# Nanobody variants against a bacterial putative restriction endonuclease-like protein

The nanobody covered an exposed strand of the target, a putative restriction endonuclease-like protein from bacteria, together with the neighbouring helices. This surface combined a hydrophobic patch with acidic and basic side chains around its rim.

Target sequence: MALLDKAKKLRKNSTCMETKIWHSLRSRRFQGFKFRRQCPLENYIVDFVCIEKKIIIEIDGGQHNDFGQQEYDNKRTDYLNHLGYEVLRFWNDEVQQQFDLVMDVIYRCLIKDV

Starting nanobody sequence: EVQLVESGGGLVQPGGSLRLSCAASGRTISTYAMAWYRQAPGKGRELVAGILRDGGTDYADSVKGRFTISRDNAKNTLYLQMNSLRPEDTAVYYCAAGVSASTRFESLREPFVLYWGQGTLVTVSS

This is the structural model for those sequences.
Amino acid sequence: MALLDKAKKLRKNSTCMETKIWHSLRSRRFQGFKFRRQCPLENYIVDFVCIEKKIIIEIDGGQHNDFGQQEYDNKRTDYLNHLGYEVLRFWNDEVQQQFDLVMDVIYRCLIKDV
Amino acid sequence: EVQLVESGGGLVQPGGSLRLSCAASGRTISTYAMAWYRQAPGKGRELVAGILRDGGTDYADSVKGRFTISRDNAKNTLYLQMNSLRPEDTAVYYCAAGVSASTRFESLREPFVLYWGQGTLVTVSS
Repeated sequence: MALLDKAKKLRKNSTCMETKIWHSLRSRRFQGFKFRRQCPLENYIVDFVCIEKKIIIEIDGGQHNDFGQQEYDNKRTDYLNHLGYEVLRFWNDEVQQQFDLVMDVIYRCLIKDV
Repeated sequence: EVQLVESGGGLVQPGGSLRLSCAASGRTISTYAMAWYRQAPGKGRELVAGILRDGGTDYADSVKGRFTISRDNAKNTLYLQMNSLRPEDTAVYYCAAGVSASTRFESLREPFVLYWGQGTLVTVSS
């Protein structure tokens, strides 16, 4: 399965919190910046990305303190950082309980000169 | 949810040392940008030291060479080793967790802090 086709399937299966974020980002609603969802970048598919600002947003639903998962997530983030992207990771409870703060953090990262 | 609880504060003589701990619960902090802040009486809160997910560290000029930030992922704990303490280091010290997975020290600025501890008092006095 091509990475683009896999990305299309992931977009259909978005979580509730990912959907909530997407509603704020889509169609340049967030300060005119263009975001893509479930976007292939090299070897990975990312939840949301603004390519112009090189900002990736990841929404994690996991309850994991699993060391193996932490190592995988670290390697993934390191790779994306090497490509020049800043990765912002939020957990579902952070999005649900502190939505305005999460969006403020995202906004402040977008308006910084990179 | 993440909860941060600081400990290790106390009264110490000038030139002394203390090690502050920040125990995190609810979630592992290994991917978060983490920081220590302090607030002296009648002053604003200032960033003291930060540590990024990749292990990069930075310090306020006033504490460079005296303070060391570190993290123990197995214990889910952030540390601040404070040596050669001075009366001007007297403050309430706060643990802070910024945006997960950031690689920039800007992510430790106050607007990016998602979680704060309740603080631990350090008094440097003879």

Nothing was measured in a lab: structures and outcomes alike were computed predictions. Numbering ran sequentially along each chain and followed no antibody scheme. All substitutions were in the binder. Each candidate was made from the running best, initially the starting design, and was carried forward only if it ranked higher.

Candidate 1. Under Arg53Ser + Leu114Phe, the predicted interaction with the target was essentially unaffected. In CDR2, Arg53 had contacted target Asn74 and Thr77 and formed a salt bridge with Asp78, whereas serine found no steady partner. In CDR3, Phe114 kept leucine's packing against target Phe90 and Leu101 and extended it to Glu94, Gln98 and Val102. A gain at one site may have offset a loss at the other.

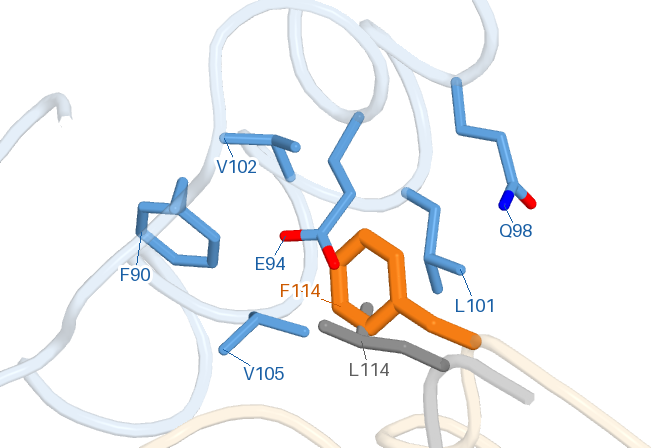
Leu114Phe beside target Phe90, Glu94, Gln98, Leu101 and Val102, with the old side chain gray, the new one orange and target residues blue. Here and below, any dashes link polar atoms that lie close in one sampled model; the text follows the consensus of the predictions, so the two can differ.

Candidate 2. The predicted interface for Val99Asn + Tyr115Phe was worse than that of the running best. In CDR3, Val99 had rested against target Leu88, Phe90 and Val105. Asparagine gave up the last two and hydrogen-bonded to the backbone of target Arg89. Phe115, lacking tyrosine's hydroxyl, lost the hydrogen bond to target Glu94 and lay against Leu101 as the binder shifted. Either loss could have contributed.

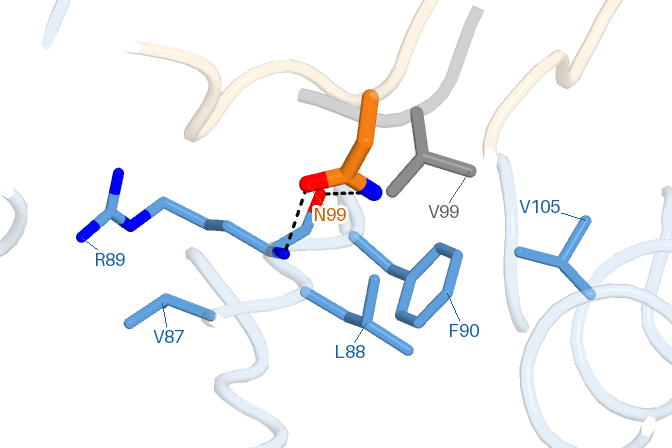
Val99Asn with target Leu88, Arg89, Phe90 and Val105.

Candidate 3. With Ser102Tyr + Glu106Ser + Val113Phe in CDR3, predicted binding went down. Ser102 had hydrogen-bonded to target Glu86, Glu106 had leaned on target Lys112, and Val113 had only grazed target Leu101. The variant could not be placed reliably, so crowding by the new rings was only a possible explanation.

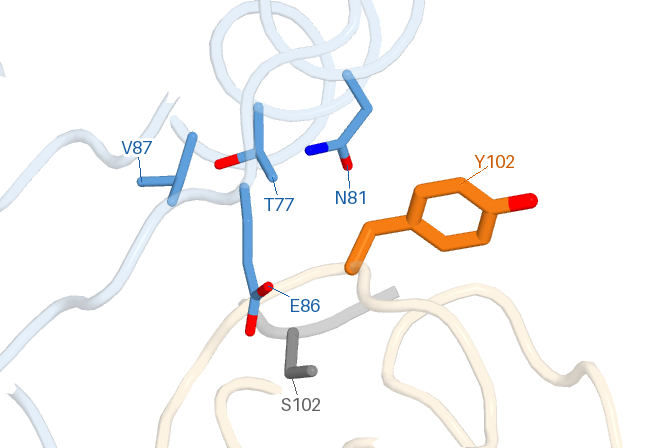
Ser102Tyr near target Thr77, Asn81, Glu86 and Val87.

Candidate 4. Modelled binding after Arg53Thr + Thr103Tyr + Pro111Gln was worse than that of the running best. Besides the arginine paired with target Asp78, this replaced two CDR3 residues: Thr103, which had hydrogen-bonded to target Glu86 through backbone and side chain, and Pro111, which had touched target Arg108. The new arrangement was too uncertain to show which mattered.

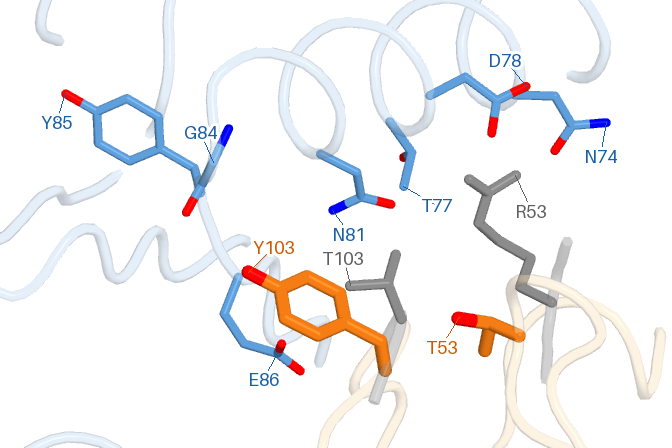
Thr103Tyr and Arg53Thr with target Asn74, Thr77, Asp78 and Glu86.

Candidate 5. Under Arg53Gln + Arg104Tyr + Phe112Trp, predicted affinity held roughly steady. Gln53 only brushed target Asn74 and Thr77. In CDR3, Tyr104 traded arginine's salt bridge with target Glu86 for a backbone hydrogen bond and packed against target Cys109 and Lys112, while Trp112 still covered target Val105 and Arg108. The new contacts may have compensated for the lost charge pairs.

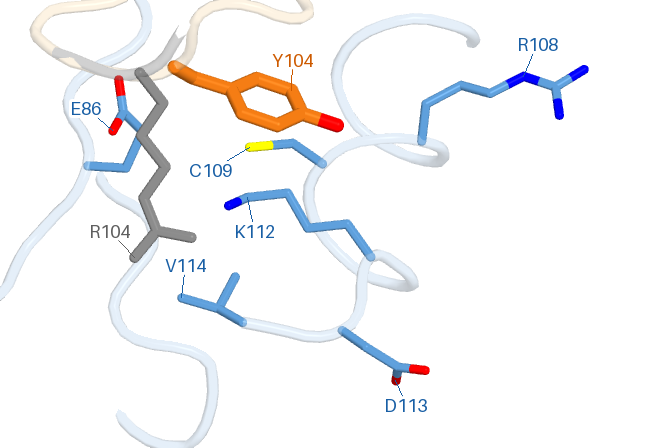
Arg104Tyr among target Glu86, Arg108, Cys109 and Lys112.

Candidate 6. As a result of Arg27Asn + Ala101Pro, predicted affinity decreased sharply. In CDR1, Arg27 had lain against target Trp91 and formed salt bridges with Asp93 and Glu94, which a short, neutral asparagine could not reproduce. In CDR3, Ala101 had touched target Val87 and Arg89, and proline may have distorted the backbone beside that strand. No dependable pose emerged to test either idea.

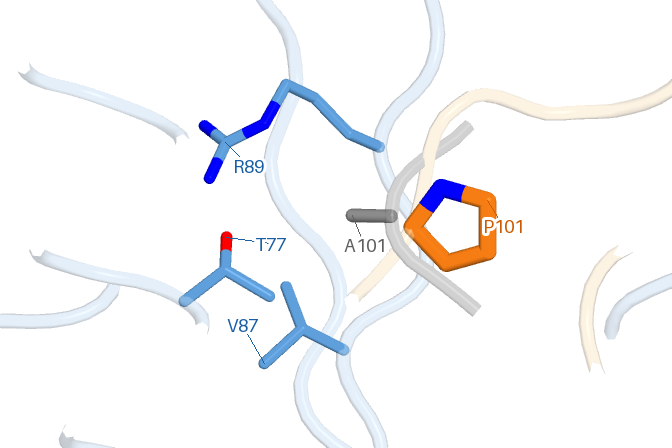
Ala101Pro beside target Thr77, Val87 and Arg89.

Candidate 7. Under Arg27Leu + Thr103Val + Glu106Pro, the modelled interaction was strongly disfavoured. Leucine removed the charge facing target Asp93 and Glu94, valine removed the hydroxyl that had bonded to target Glu86, and proline constrained the loop near target Lys112. Lost polar pairing was a plausible cause, although the binder's position was unresolved.

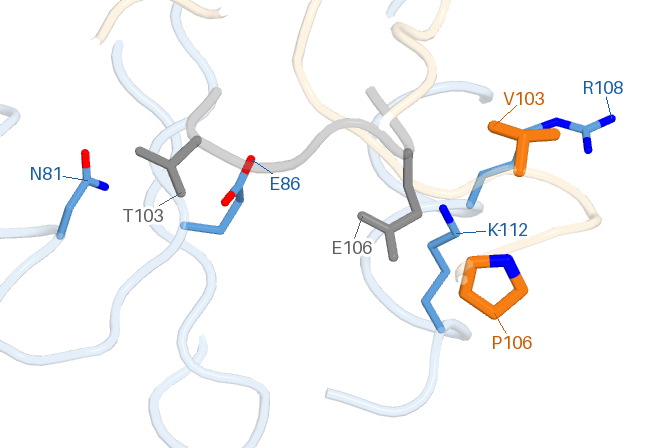
Thr103Val and Glu106Pro laid onto the earlier design's pose, with target Asn81, Glu86, Arg108 and Lys112.

Candidate 8. The computed interface for Arg27Tyr + Thr28Asn + Tyr32Phe was far worse than that of the running best. These CDR1 changes removed both the arginine charge and the tyrosine hydroxyl directed at target Glu94, and replaced the threonine that had hydrogen-bonded to target Gln70. No trustworthy placement resulted, but a third steep fall involving binder Arg27 suggested that it mattered.

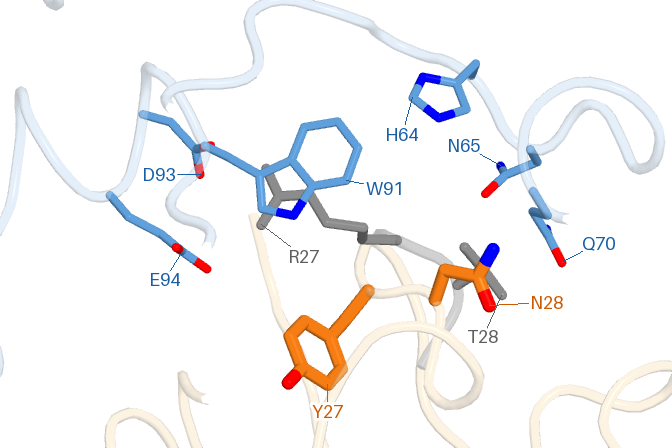
Arg27Tyr and Thr28Asn laid onto the earlier design's pose, with target Gln70, Trp91, Asp93 and Glu94.

Candidate 9. With Ser102Arg + Pro111Tyr + Leu114Lys, expected binding went down. Bulky residues replaced the serine bonded to target Glu86 and the proline beside target Arg108. Lysine brought a charge to where leucine had met target Phe90 and Leu101, probably a poor match for that greasy patch. The new contacts could not be established.

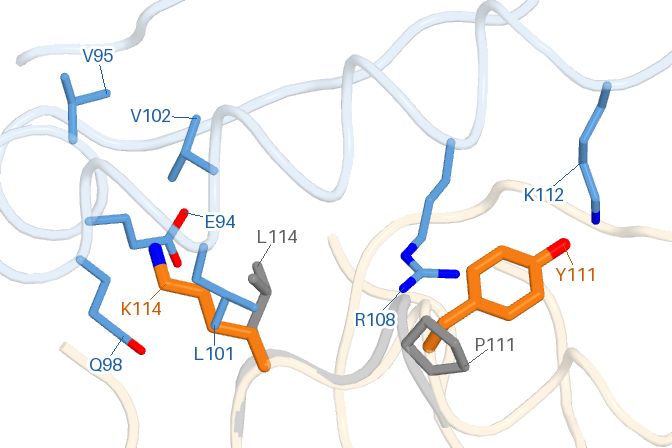
Leu114Lys and Pro111Tyr laid onto the earlier design's pose, with target Glu94, Leu101, Val102 and Arg108.

Candidate 10. Predicted binding after Leu114Tyr alone was worse than that of the running best. Leucine had packed against target Phe90 and Leu101, while the tyrosine variant had no reliable pose. Since phenylalanine had fitted here in candidate 1, the likelier problem was the hydroxyl, which adds length and is costly to bury without a partner.

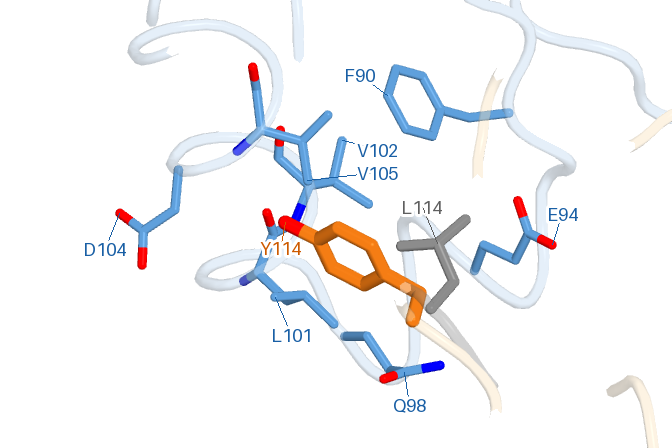
Leu114Tyr laid onto the earlier design's pose, with target Phe90, Leu101, Val102 and Val105.

Candidate 11. Under Ser102His, computed affinity went down. Serine's hydrogen bond to target Glu86 disappeared, and histidine made no lasting contact in return. Binder Arg53 also lost target Thr77 and Asp78, and binder Ala101 lost target Val87. The position appeared to suit a small hydroxyl-bearing residue, consistent with the earlier candidates carrying tyrosine or arginine there.

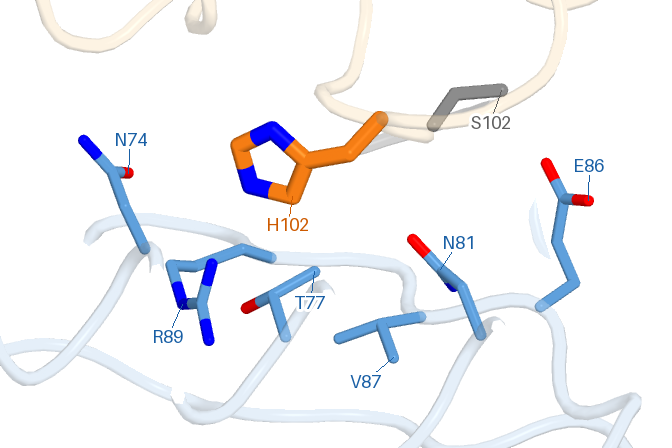
Ser102His near target Thr77, Asn81, Glu86 and Val87.

Candidate 12. As a result of Arg27Leu + Leu114Pro, predicted affinity decreased greatly. The first substitution removed the charge paired with target Asp93 and Glu94, and the second removed the side chain reaching target Phe90 and Leu101. Two neighbouring anchors may have been weakened together, though the modelled complex was too uncertain to confirm it.

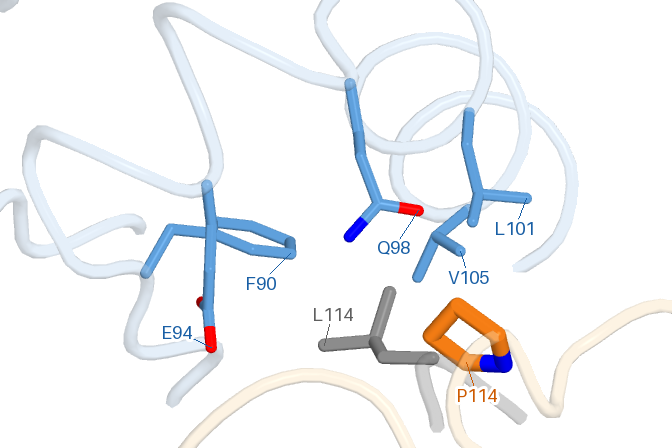
Leu114Pro laid onto the earlier design's pose, with target Phe90, Glu94, Leu101 and Val105.

Candidate 13. Under Thr28Ser + Ser102Lys, the predicted interaction was disfavoured. Thr28 had both touched and hydrogen-bonded to target Gln70, and serine kept its hydroxyl but not its methyl group. Lysine replaced the serine bonded to target Glu86. The pose was unclear, but offering that glutamate an opposite charge was evidently not enough in this combination.

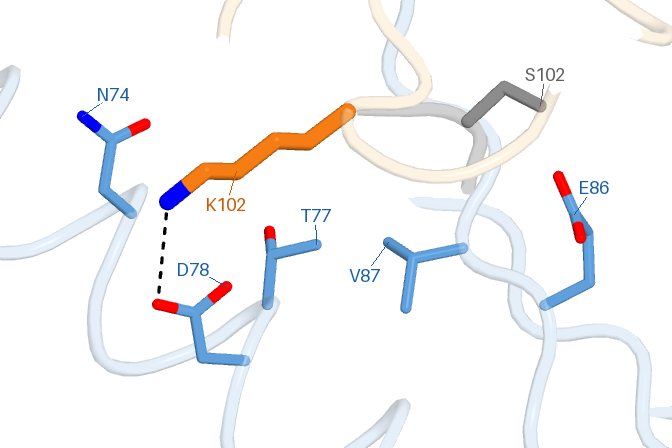
Ser102Lys with target Asn74, Thr77, Asp78 and Glu86.

Candidate 14. The predicted interface for Ser30Gly + Leu114Phe was better, and this candidate became the running best. In CDR1, Gly30 used its backbone to hydrogen-bond to target Gln70, serine's former partner. Phe114 again reached beyond target Phe90 and Leu101 to Glu94, Gln98 and Val102, with a backbone hydrogen bond to Gln98. Fuller packing, this time with binder Arg53 retained, was a plausible reason, although neither substitution was tested alone.

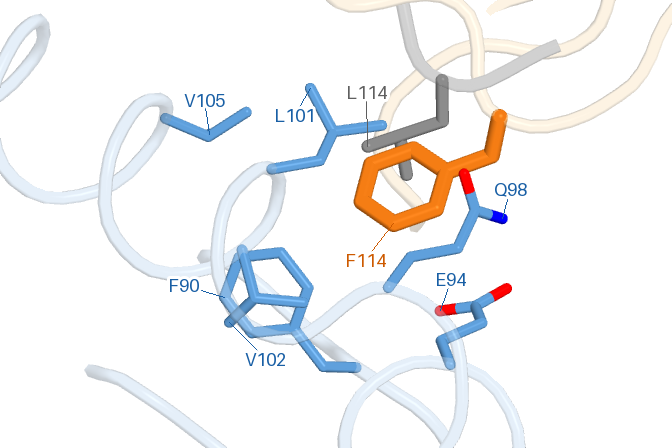
Leu114Phe among target Phe90, Glu94, Gln98, Leu101 and Val102.

Candidate 15. With Ser107Leu added, predicted binding went up, and the substitution was carried forward. This CDR3 serine had made no steady contact, whereas leucine lay against Val105 and Arg108 on a target helix. Binder Glu106 gained a salt bridge with target Arg108, and binder Phe114 reached target Val105. These gains apparently outweighed the loss of hydrogen bonds from binder Ser102 and Thr103 to target Glu86.

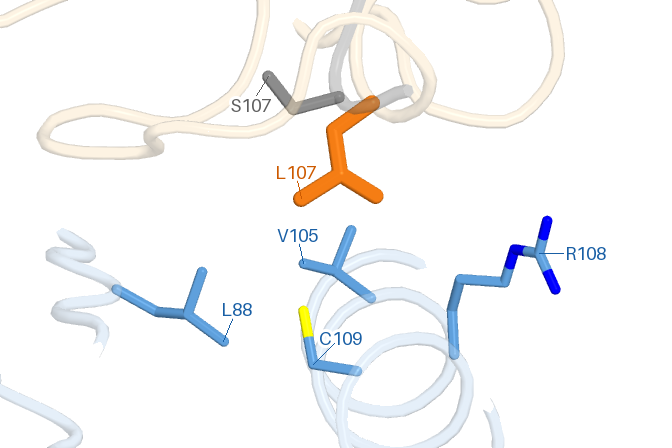
Ser107Leu beside target Leu88, Val105, Arg108 and Cys109.

Candidate 16. Modelled binding after Gly56Ser + Ala101Gly was on par with that of the running best, which stayed in place. CDR2 position 56 had no steady target contact with either residue. Gly101 gave up alanine's packing against target Val87 and Arg89 and only skimmed Val87, suggesting that the methyl group had contributed little.

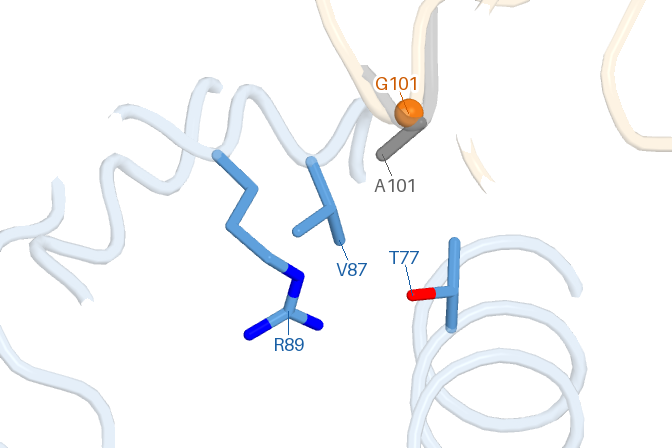
Ala101Gly near target Thr77, Val87 and Arg89.

Candidate 17. Under Thr28Gln + Gly30Asn + Phe114Asn, predicted affinity went down steeply. Both CDR1 positions lost their hydrogen bonds to target Gln70. Asn114 retained only target Leu101 from the patch that phenylalanine had filled, and the binder adopted a different pose. A small polar residue probably suited that patch badly, but the CDR1 changes may have shared the blame.

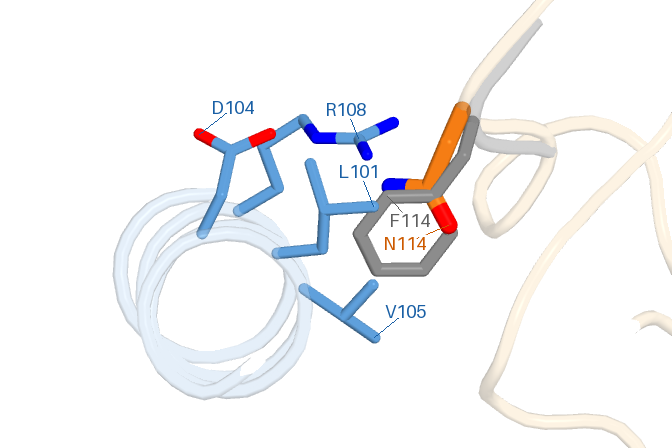
Phe114Asn, with the old binder laid onto the new pose, beside target Leu101, Asp104, Val105 and Arg108.

Candidate 18. As a result of Gly30Ser + Ala101Gly + Arg104Ser, predicted affinity increased, giving a new running best. The restored Ser30 made no steady contact with target Gln70, Gly101 only brushed the target strand, and Ser104 gave up arginine's salt bridge with target Glu86 and its contacts with target Cys109. These local losses did not explain the improvement. Binder Thr103 did regain its hydrogen bonds to target Glu86, so smaller neighbours may have let the loop settle better.

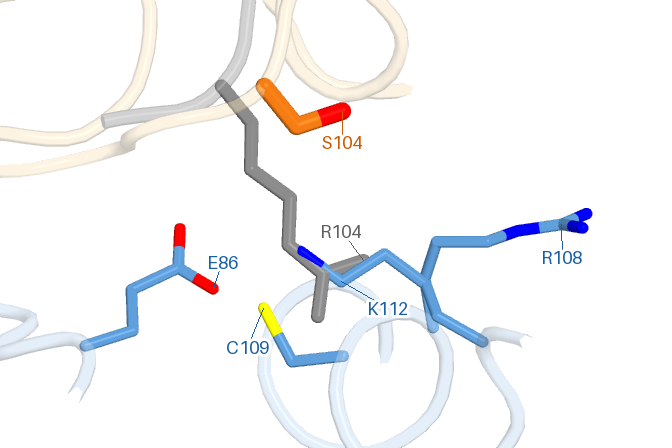
Arg104Ser with target Glu86, Arg108, Cys109 and Lys112.

Candidate 19. Under Ser102Thr + Thr103Ser, the predicted interaction was largely unaffected, and neither substitution was kept. Thr102 preserved the hydrogen bond to target Glu86 and added a backbone-to-backbone bond with target Val87. Ser103 held target Glu86 through its backbone only, losing threonine's side-chain bond and packing. The gain and loss may have cancelled.

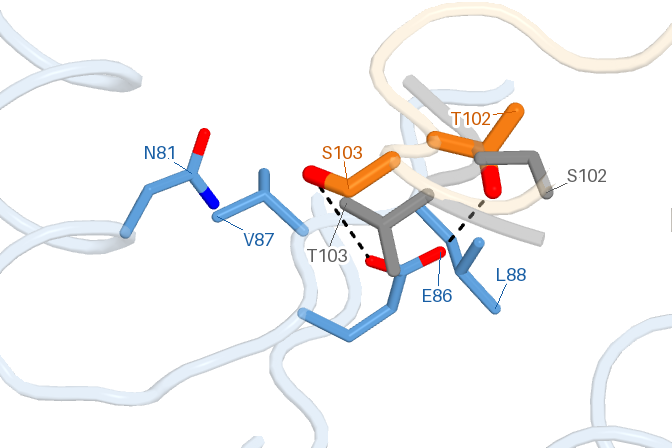
Ser102Thr and Thr103Ser beside target Asn81, Glu86, Val87 and Leu88.

Candidate 18 was the best design overall and was predicted to bind far better than the start. It differed from the start by Ala101Gly + Arg104Ser + Ser107Leu + Leu114Phe, all in CDR3.

Final nanobody sequence: EVQLVESGGGLVQPGGSLRLSCAASGRTISTYAMAWYRQAPGKGRELVAGILRDGGTDYADSVKGRFTISRDNAKNTLYLQMNSLRPEDTAVYYCAAGVSGSTSFELLREPFVFYWGQGTLVTVSS

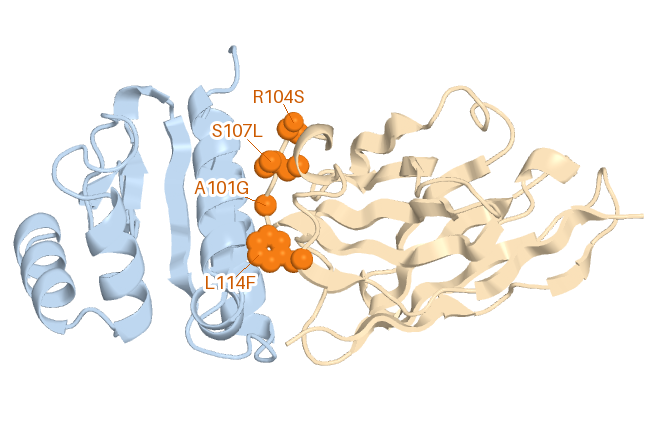
The whole final complex, with the target pale blue, the binder pale orange and the side chains that differ from the start as orange spheres.

Against this target, the predictions favoured a CDR3 that covered the hydrophobic patch with nonpolar side chains. Binder Val99 met target Leu88, Phe90 and Val105, binder Phe114 filled the space by target Phe90, Leu101 and Val102, and binder Leu107 and Phe112 covered target Val105 and Arg108. Of these, only Leu107 had its benefit isolated by a single substitution.

Around the patch, they favoured matched polar groups: a positive Arg27 facing target Asp93 and Glu94, the hydroxyls of Tyr32 and Tyr115 directed at target Glu94, and an acidic Glu106 beside target Arg108. Binder Arg53 paired with target Asp78, though it was replaceable in some combinations. Small residues suited the stretch along the strand, where binder Ser100 bonded to the backbone of target Arg89 and serine or threonine at binder positions 102 and 103 engaged target Glu86.

The predictions disfavoured candidates that replaced binder Arg27, put bulky residues at 102 or 103, introduced proline into CDR3, or placed polar or charged side chains at 99 or 114. Most of those warnings came from combined substitutions, with only Ser102His and Leu114Tyr lowering predicted binding when tested alone.